Biochemist: The target is a Sel1 repeat family protein from Gammaproteobacteria, with this sequence: MRYSWLILLVLLVGCASRPSERAIINMPVSDVLPLAEEGDSNAMHALCYRYLYGEDGAQKNYETAFKWCEKSALTGQSSSLTLLAEMYYLGQYVKRDYDKAFTYYKKAAGKDHNHAQFMLFVMYNSGQSVEKDIKKAEYWIKRAARNGNPQAQKILRN

The starting minibinder is: MIKVNLKELLKKAKDPEVLRHVANGVLAKSGGKVAIDKDGNVEVSAKELLDVLEIEKENAEDDGKPDSAKVIEQAIETVKELA

This is the structural model for those sequences.
């Protein structure tokens, strides 16, 4: 009985209080924010995305987006690594920095994020942050296509 | 969604890096839903293209390239008329 009560308490607190990524998509900012403050990486990513694009009840705010993307990326969340890389690649809110963009895209690509893999193709093909390398570019576009990247699939089909 | 030829939009740019920065910026921003064909045609939301153009205008100003920034500003106005 003591053993069962302890297991039940842990399961109720741990499992019941952590919504899925899909459930977070449907939550208002007011419900997502406490989850993100408690360290839920998908909630942190959702806030980054919403503030970056001004969507789902968030007014566009690049500073707020950047702070949440940094926190989420520290957990290894591949979509946040990709958005953080995009901000450095473009110079959005932060000064353009191809070295930082490459670092974050490479981390996300290692987790099979297909857009990050496609951007490694772009960067190797253009020599951004790294020396131009057509063989590495081919490697990454093929991985991106295998992982469902539509632009990579279109390029390889032609 | 709009269909735009990036080479035509930026044809007045003397610096070839302007076209490259905008094209790669569009690819970076769109999450893989945008395709640029061999002739420079792209289908993209006007909002996303404007975001990239505004960023690249600021980058050109920061790099001390006011002529490039002026060409990009003209491109911004053209895209606003298409939207």
């Amino acid at each position: 009985m003591r053993y069962s009560w302890l297991i039940l308490l842990v399961l109720l607190v741990g499992c019941a209080s952590r919504p899925s990524e899909r459930a977070i998509i449907n939550m208002p900012v007011s419900d997502v924010l406490p989850l993100a403050e408690e360290g839920d990486s998908n909630a942190m990513h959702a806030l980054c995305y919403r503030y970056l694009y001004g969507e789902d009840g968030a007014q566009k705010n690049y500073e707020t987006a950047f702070k949440w993307c940094e926190k989420s990326a520290l957990t290894g969340q591949s979509s946040s690594l990709t958005l953080l890389a995009e901000m450095y690649y473009l110079g959005q809110y932060v000064k353009r920095d191809y070295d930082k963009a490459f670092t974050y895209y490479k981390k996300a690509a290692g987790k099979d994020h297909n857009h990050a893999q496609f951007m490694l193709f772009v960067m190797y093909n253009s020599g951004q942050s790294v020396e131009k390398d057509i063989k590495k570019a081919e490697y990454w576009i093929k991985r991106a296509a295998r992982n469902g990247n539509p632009q990579a699939q279109k390029i390889l089909r032609n | 969604m709009i269909k735009v030829n990036l080479k035509e939009l930026l044809k007045k740019a003397k610096d070839p890096e302007v076209l490259r920065h905008v094209a790669n910026g569009v690819l970076a921003k769109s999450g893989g839903k945008v395709a640029i064909d061999k002739d420079g045609n792209v289908e993209v939301s006007a909002k996303e293209l404007l975001d990239v153009l505004e960023i690249e205008k600021e980058n050109a100003e920061d790099d001390g390239k006011p002529d490039s920034a002026k060409v990009i500003e003209q491109a911004i106005e053209t895209v606003k008329e298409l939207a």

Structural biologist: All structures and affinity changes here are computed, and none has been tested experimentally.

Biochemist: What does L27F do in the first trial?

Structural biologist: Leu27, in the binder's second helix, lies against the target's Phe118 and Gln151. The mutation is expected to reduce affinity, so the starting design remains the current lead. No reliable bound structure emerges, but a rigid aromatic ring may fit poorly where leucine's branched chain sits.

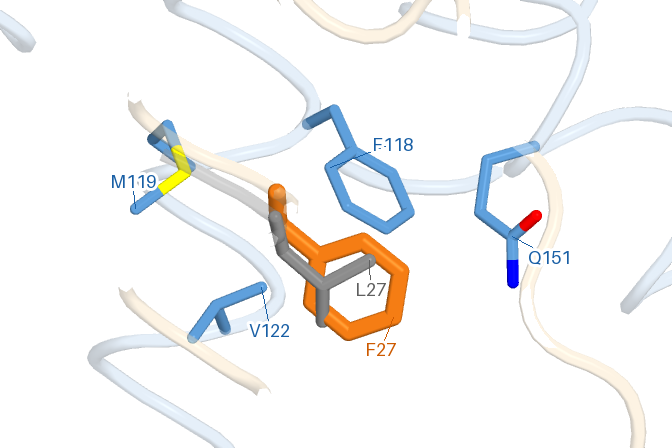
L27F near the target's Phe118, Met119, Val122 and Gln151, with the old side chain gray, the new one orange and target residues blue. In every panel, a dashed line is a polar contact in that particular model; only those that persist from model to model count as bonds in the text.

Biochemist: And G31N, in the following loop?

Structural biologist: The binder's Gly31 only grazes the target's His115. Asparagine is expected to reduce affinity and is dropped. The variant's placement is uncertain; perhaps the loop needs glycine's backbone freedom.

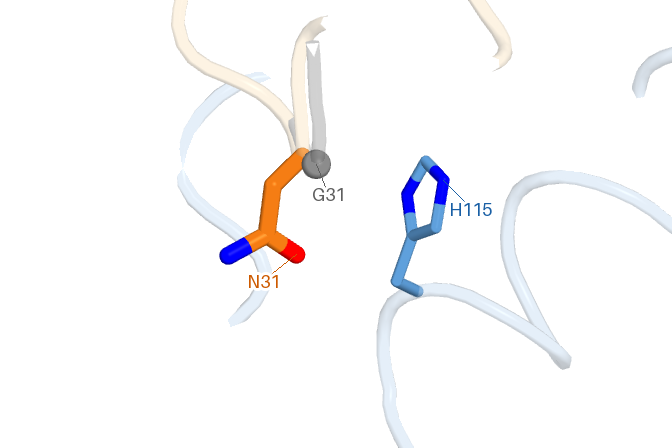
G31N beside the target's His115.

Biochemist: What about reversing a charge with E58K?

Structural biologist: Glu58, in the binder's third helix, has no lasting contact with the target. Lysine is expected to enhance affinity greatly, and this becomes the current lead. Lys58 makes no steady contact either, though the binder's Lys29 now meets the target's Tyr53 and hydrogen-bonds to it through its backbone. The benefit seems indirect, possibly through altered charge balance.

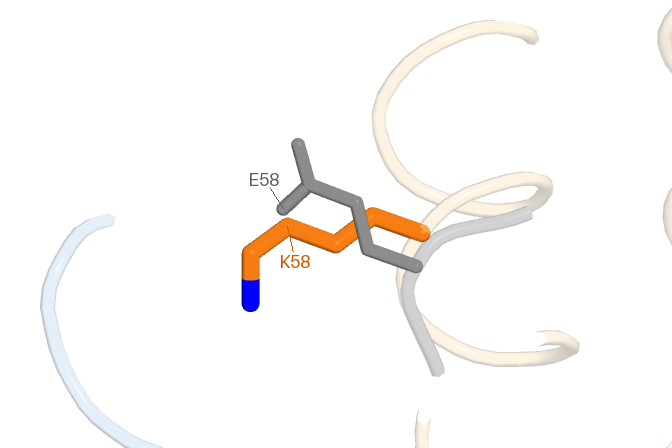
E58K, with no target residue close enough to be drawn.

Biochemist: How does D51W fare on that helix?

Structural biologist: The binder's Asp51 forms a salt bridge with the target's Lys60. A large reduction in affinity is expected, and aspartate stays. The complex cannot be modeled with confidence, but losing the charge pair and adding a bulky ring could both contribute.

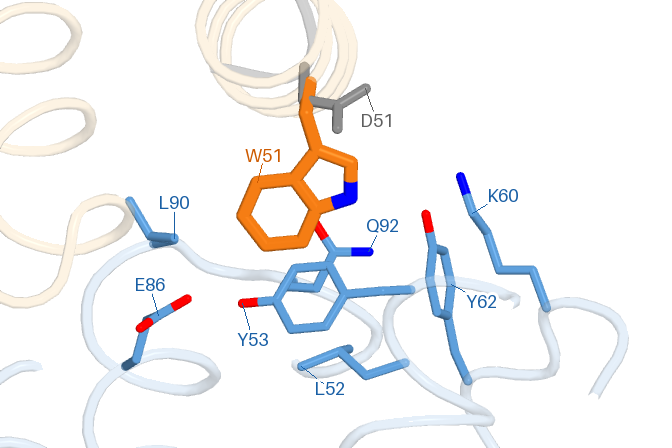
D51W with target residues including Tyr53, Lys60 and Tyr62.

Biochemist: What happens with N24Y?

Structural biologist: Asn24, in the binder's second helix, touches the target's Tyr89 and Val122 and hydrogen-bonds to Tyr89. Expected affinity is about the same, so the current lead stands. Tyrosine keeps both neighbors and reaches the target's Ser126, but that hydrogen bond goes. Elsewhere, the binder's Lys29 trades its bond to Tyr53 for one to Gln92, and Asp51 loses its salt bridge. Gains and losses may cancel.

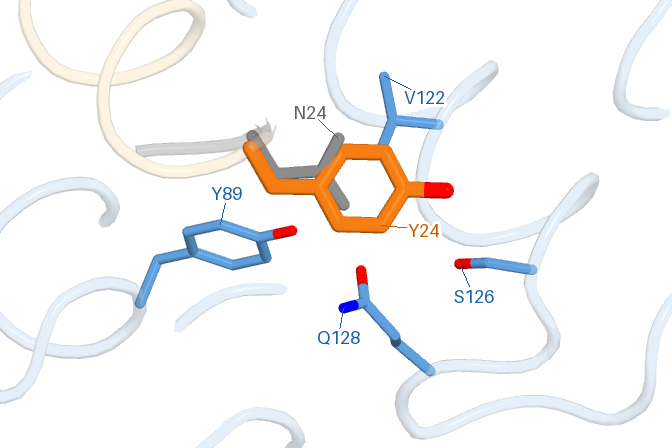
N24Y with the target's Tyr89, Val122, Ser126 and Gln128.

Biochemist: And A28E, a turn further along?

Structural biologist: The binder's Ala28 nestles against the target's Tyr89 and Met119, its backbone hydrogen-bonded to His115. Glutamate is expected to reduce affinity sharply and is discarded. It adds hydrogen bonds to the target's Tyr105 and His115, but approaches the negatively charged Glu86. Meanwhile, the binder's Leu27 loses Phe118 and Gln151, and Asn24 loses Val122. Crowding and repulsion probably outweigh the new bonds.

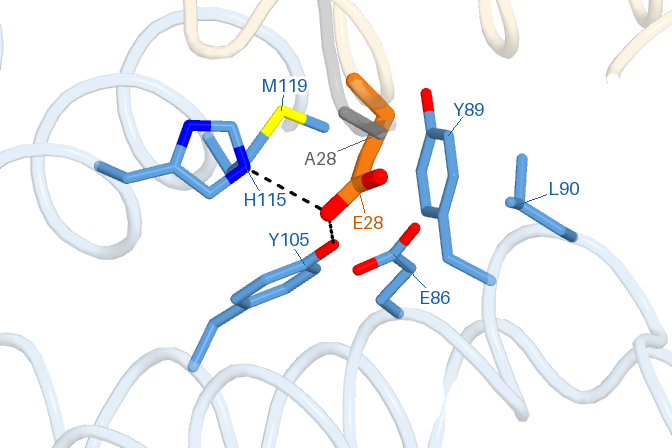
A28E among target residues including Glu86, Tyr89, Tyr105 and His115.

Biochemist: What does glutamate do in the loop, with V34E?

Structural biologist: The binder's Val34 just brushes the target's Gln151. Affinity is expected to be essentially unchanged, and valine is retained. Glutamate is similarly peripheral. The binder's Ser30 gains hydrogen bonds to the target's Tyr53 and Glu86, while its Lys29 and Gly32 lose theirs to Tyr53 and His115, which looks like an even exchange.

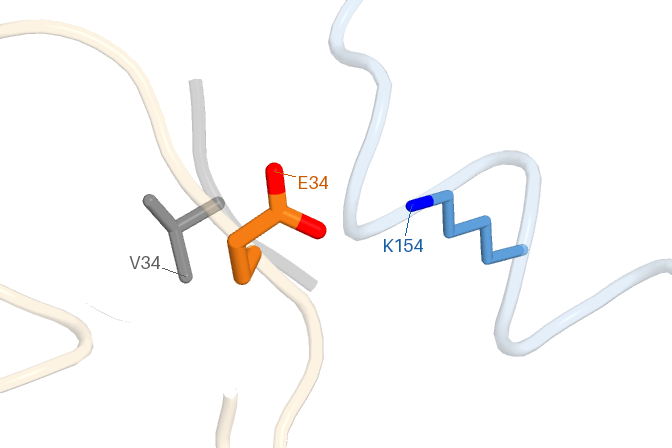
V34E near the target's Lys154.

Biochemist: What about K29F?

Structural biologist: Lys29, in the binder's loop, rests against the target's Tyr53 and Leu90, with a backbone hydrogen bond to Tyr53 and a salt bridge to Glu86. Phenylalanine is expected to enhance affinity, so it joins E58K in the current lead. It gives up both polar links but keeps the packing, while the binder's Ser30 forms backbone hydrogen bonds to Tyr53 and Glu86. A nonpolar ring plausibly suits this aromatic and aliphatic patch better than lysine does.

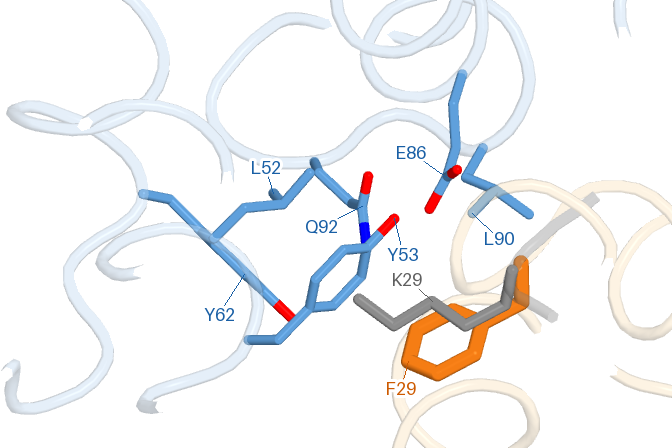
K29F with target residues including Tyr53, Glu86 and Leu90.

Biochemist: And the same ring next door, with A28F?

Structural biologist: The binder's Ala28 still sits against the target's Tyr89 and Met119 and bonds to His115. This mutation is expected to reduce affinity substantially and is rejected. The binder docks differently, with Phe28 against the target's Cys15, Leu52, Glu86, Leu90 and Gln92. That suggests the original site cannot hold the ring.

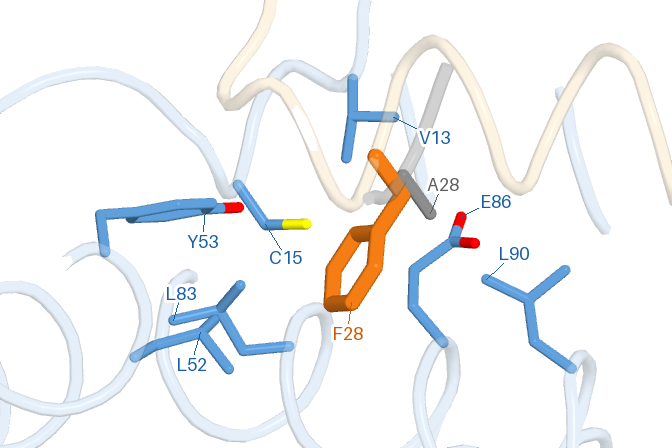
A28F, with the old binder laid onto the new pose, near target residues including Cys15, Leu52, Glu86 and Leu90.

Biochemist: How about N59D, which preserves the shape?

Structural biologist: Asn59, in the binder's third helix, hydrogen-bonds to the backbone of the target's Leu90 and leans on Arg96. Expect aspartate to reduce affinity greatly; asparagine stays. There is no dependable model of this complex. However, asparagine can donate a hydrogen bond to a backbone carbonyl and aspartate normally cannot, which may matter more than attraction to the arginine.

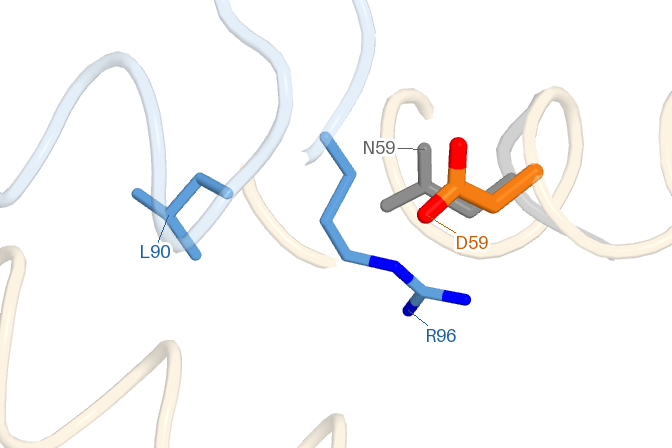
N59D, laid onto the earlier design's pose, with the target's Leu90 and Arg96.

Biochemist: What does R20F change?

Structural biologist: Arg20, in the binder's second helix, makes only glancing contact with the target's Ser126. Reduced affinity is expected, so the current lead holds. Phenylalanine meets the target's Ser126 and Gln128, and hydrogen bonds appear elsewhere. But the binder's Asn24 and Gly32 lose their bonds to Ser126 and His115, and its Asp63 loses a salt bridge with Arg96. Packing against a polar edge apparently fails to repay those losses.

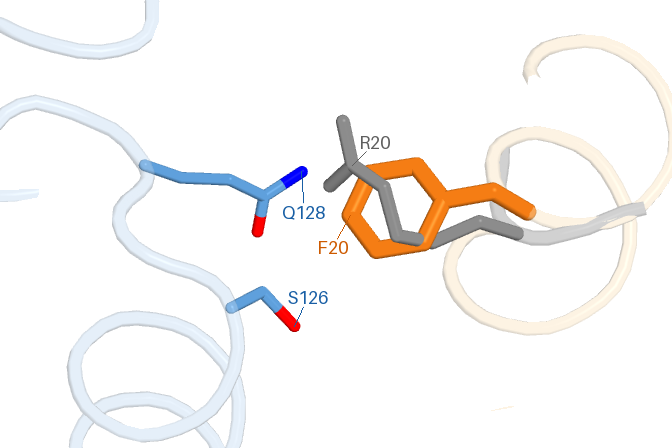
R20F beside the target's Ser126 and Gln128.

Biochemist: What about a positive charge, with A28K?

Structural biologist: It replaces the binder's alanine next to the target's Tyr89, Met119 and His115. Lysine is expected to reduce affinity severely and is not kept. Its binding arrangement is unresolved. With acidic, aromatic and basic replacements all faring badly, limited space is the likeliest shared cause.

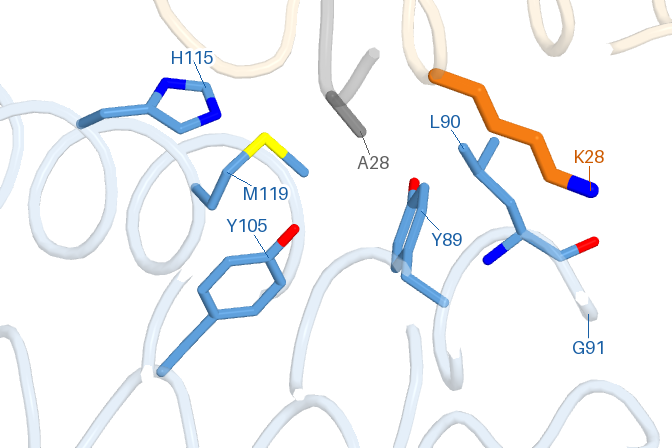
A28K, laid onto the earlier design's pose, among target residues including Tyr89, His115 and Met119.

Biochemist: And H21W?

Structural biologist: In the current lead, His21 on the binder's second helix hydrogen-bonds to the target's Tyr98. The expected result is a steep reduction in affinity, so histidine remains. No trustworthy complex is predicted. Tryptophan may be too large to reproduce histidine's bonding geometry.

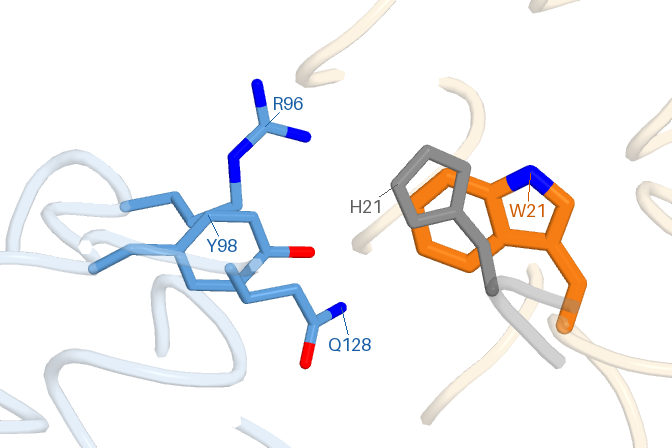
H21W with the target's Arg96, Tyr98 and Gln128.

Biochemist: How does N24F compare?

Structural biologist: The binder's Asn24 touches the target's Tyr89 and Val122, and now hydrogen-bonds to Ser126. Phenylalanine is expected to reduce affinity considerably and is set aside. It yields no convincing docked structure. Tyrosine was tolerated, so size alone is an unlikely cause, and the site may want a polar group. That trial preceded K29F, though, so the comparison is imperfect.

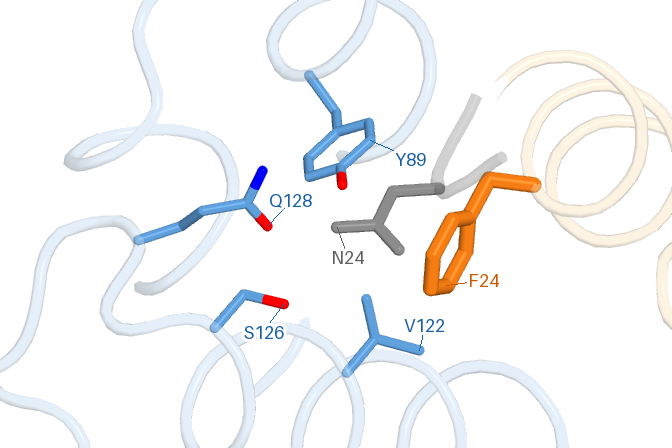
N24F with the target's Tyr89, Val122, Ser126 and Gln128.

Biochemist: What happens with A35L?

Structural biologist: Ala35, in the binder's loop, hardly reaches the target's Gln151 in the current lead. Leucine is expected to enhance affinity and is carried forward. It settles against the target's Pro150 and Gln151, while the binder's Ala28 gains contact with Leu90. The longer nonpolar side chain probably covers surface that alanine leaves open.

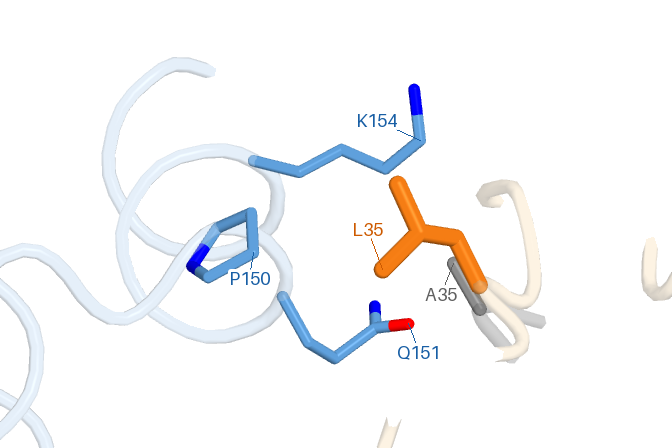
A35L with the target's Pro150, Gln151 and Lys154.

Biochemist: Which design is best overall?

Structural biologist: The one combining E58K, K29F and A35L. Its interface is confidently modeled, and its expected affinity is far higher than the starting design's. Its sequence is: MIKVNLKELLKKAKDPEVLRHVANGVLAFSGGKVLIDKDGNVEVSAKELLDVLEIEKKNAEDDGKPDSAKVIEQAIETVKELA

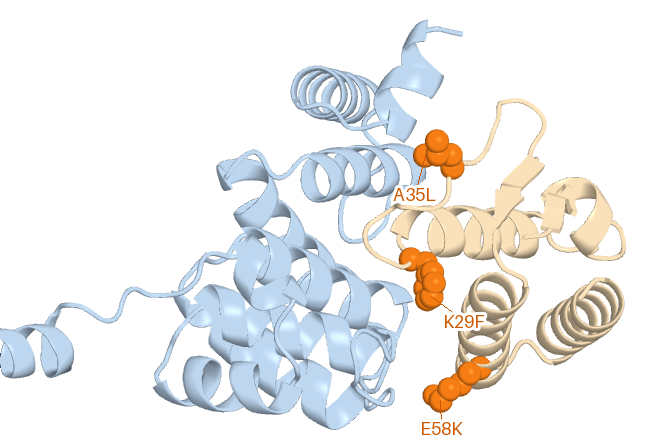
The final complex, with the target pale blue, the binder pale orange and side chains that differ from the start as orange spheres.

Biochemist: So what does this target want from a binder?

Structural biologist: The predictions favor a snug nonpolar center. Binder position 28 does best as alanine, against the target's Tyr89, Leu90 and Met119, with Leu27 beside it meeting Phe118 and Gln151. Larger hydrophobic residues suit the loop: Phe29 on the target's Leu90, and Leu35 on Pro150 and Gln151. The binder's Ile55 also covers Leu90, though it is not varied here.

Around that center, the models favor polar partners: binder His21 for target Tyr98, Asn24 for Ser126, Asn59 for the Leu90 backbone, Asp51 for Lys60, and Glu56 and Asp63 for Arg96. They also prefer glycine at binder position 31 and lysine at 58, although the latter makes no steady contact.

They disfavor enlarging the binder's Ala28, putting phenylalanine at 20, 24 or 27 or tryptophan at 21 or 51, and exchanging the amide at 59 for an acid.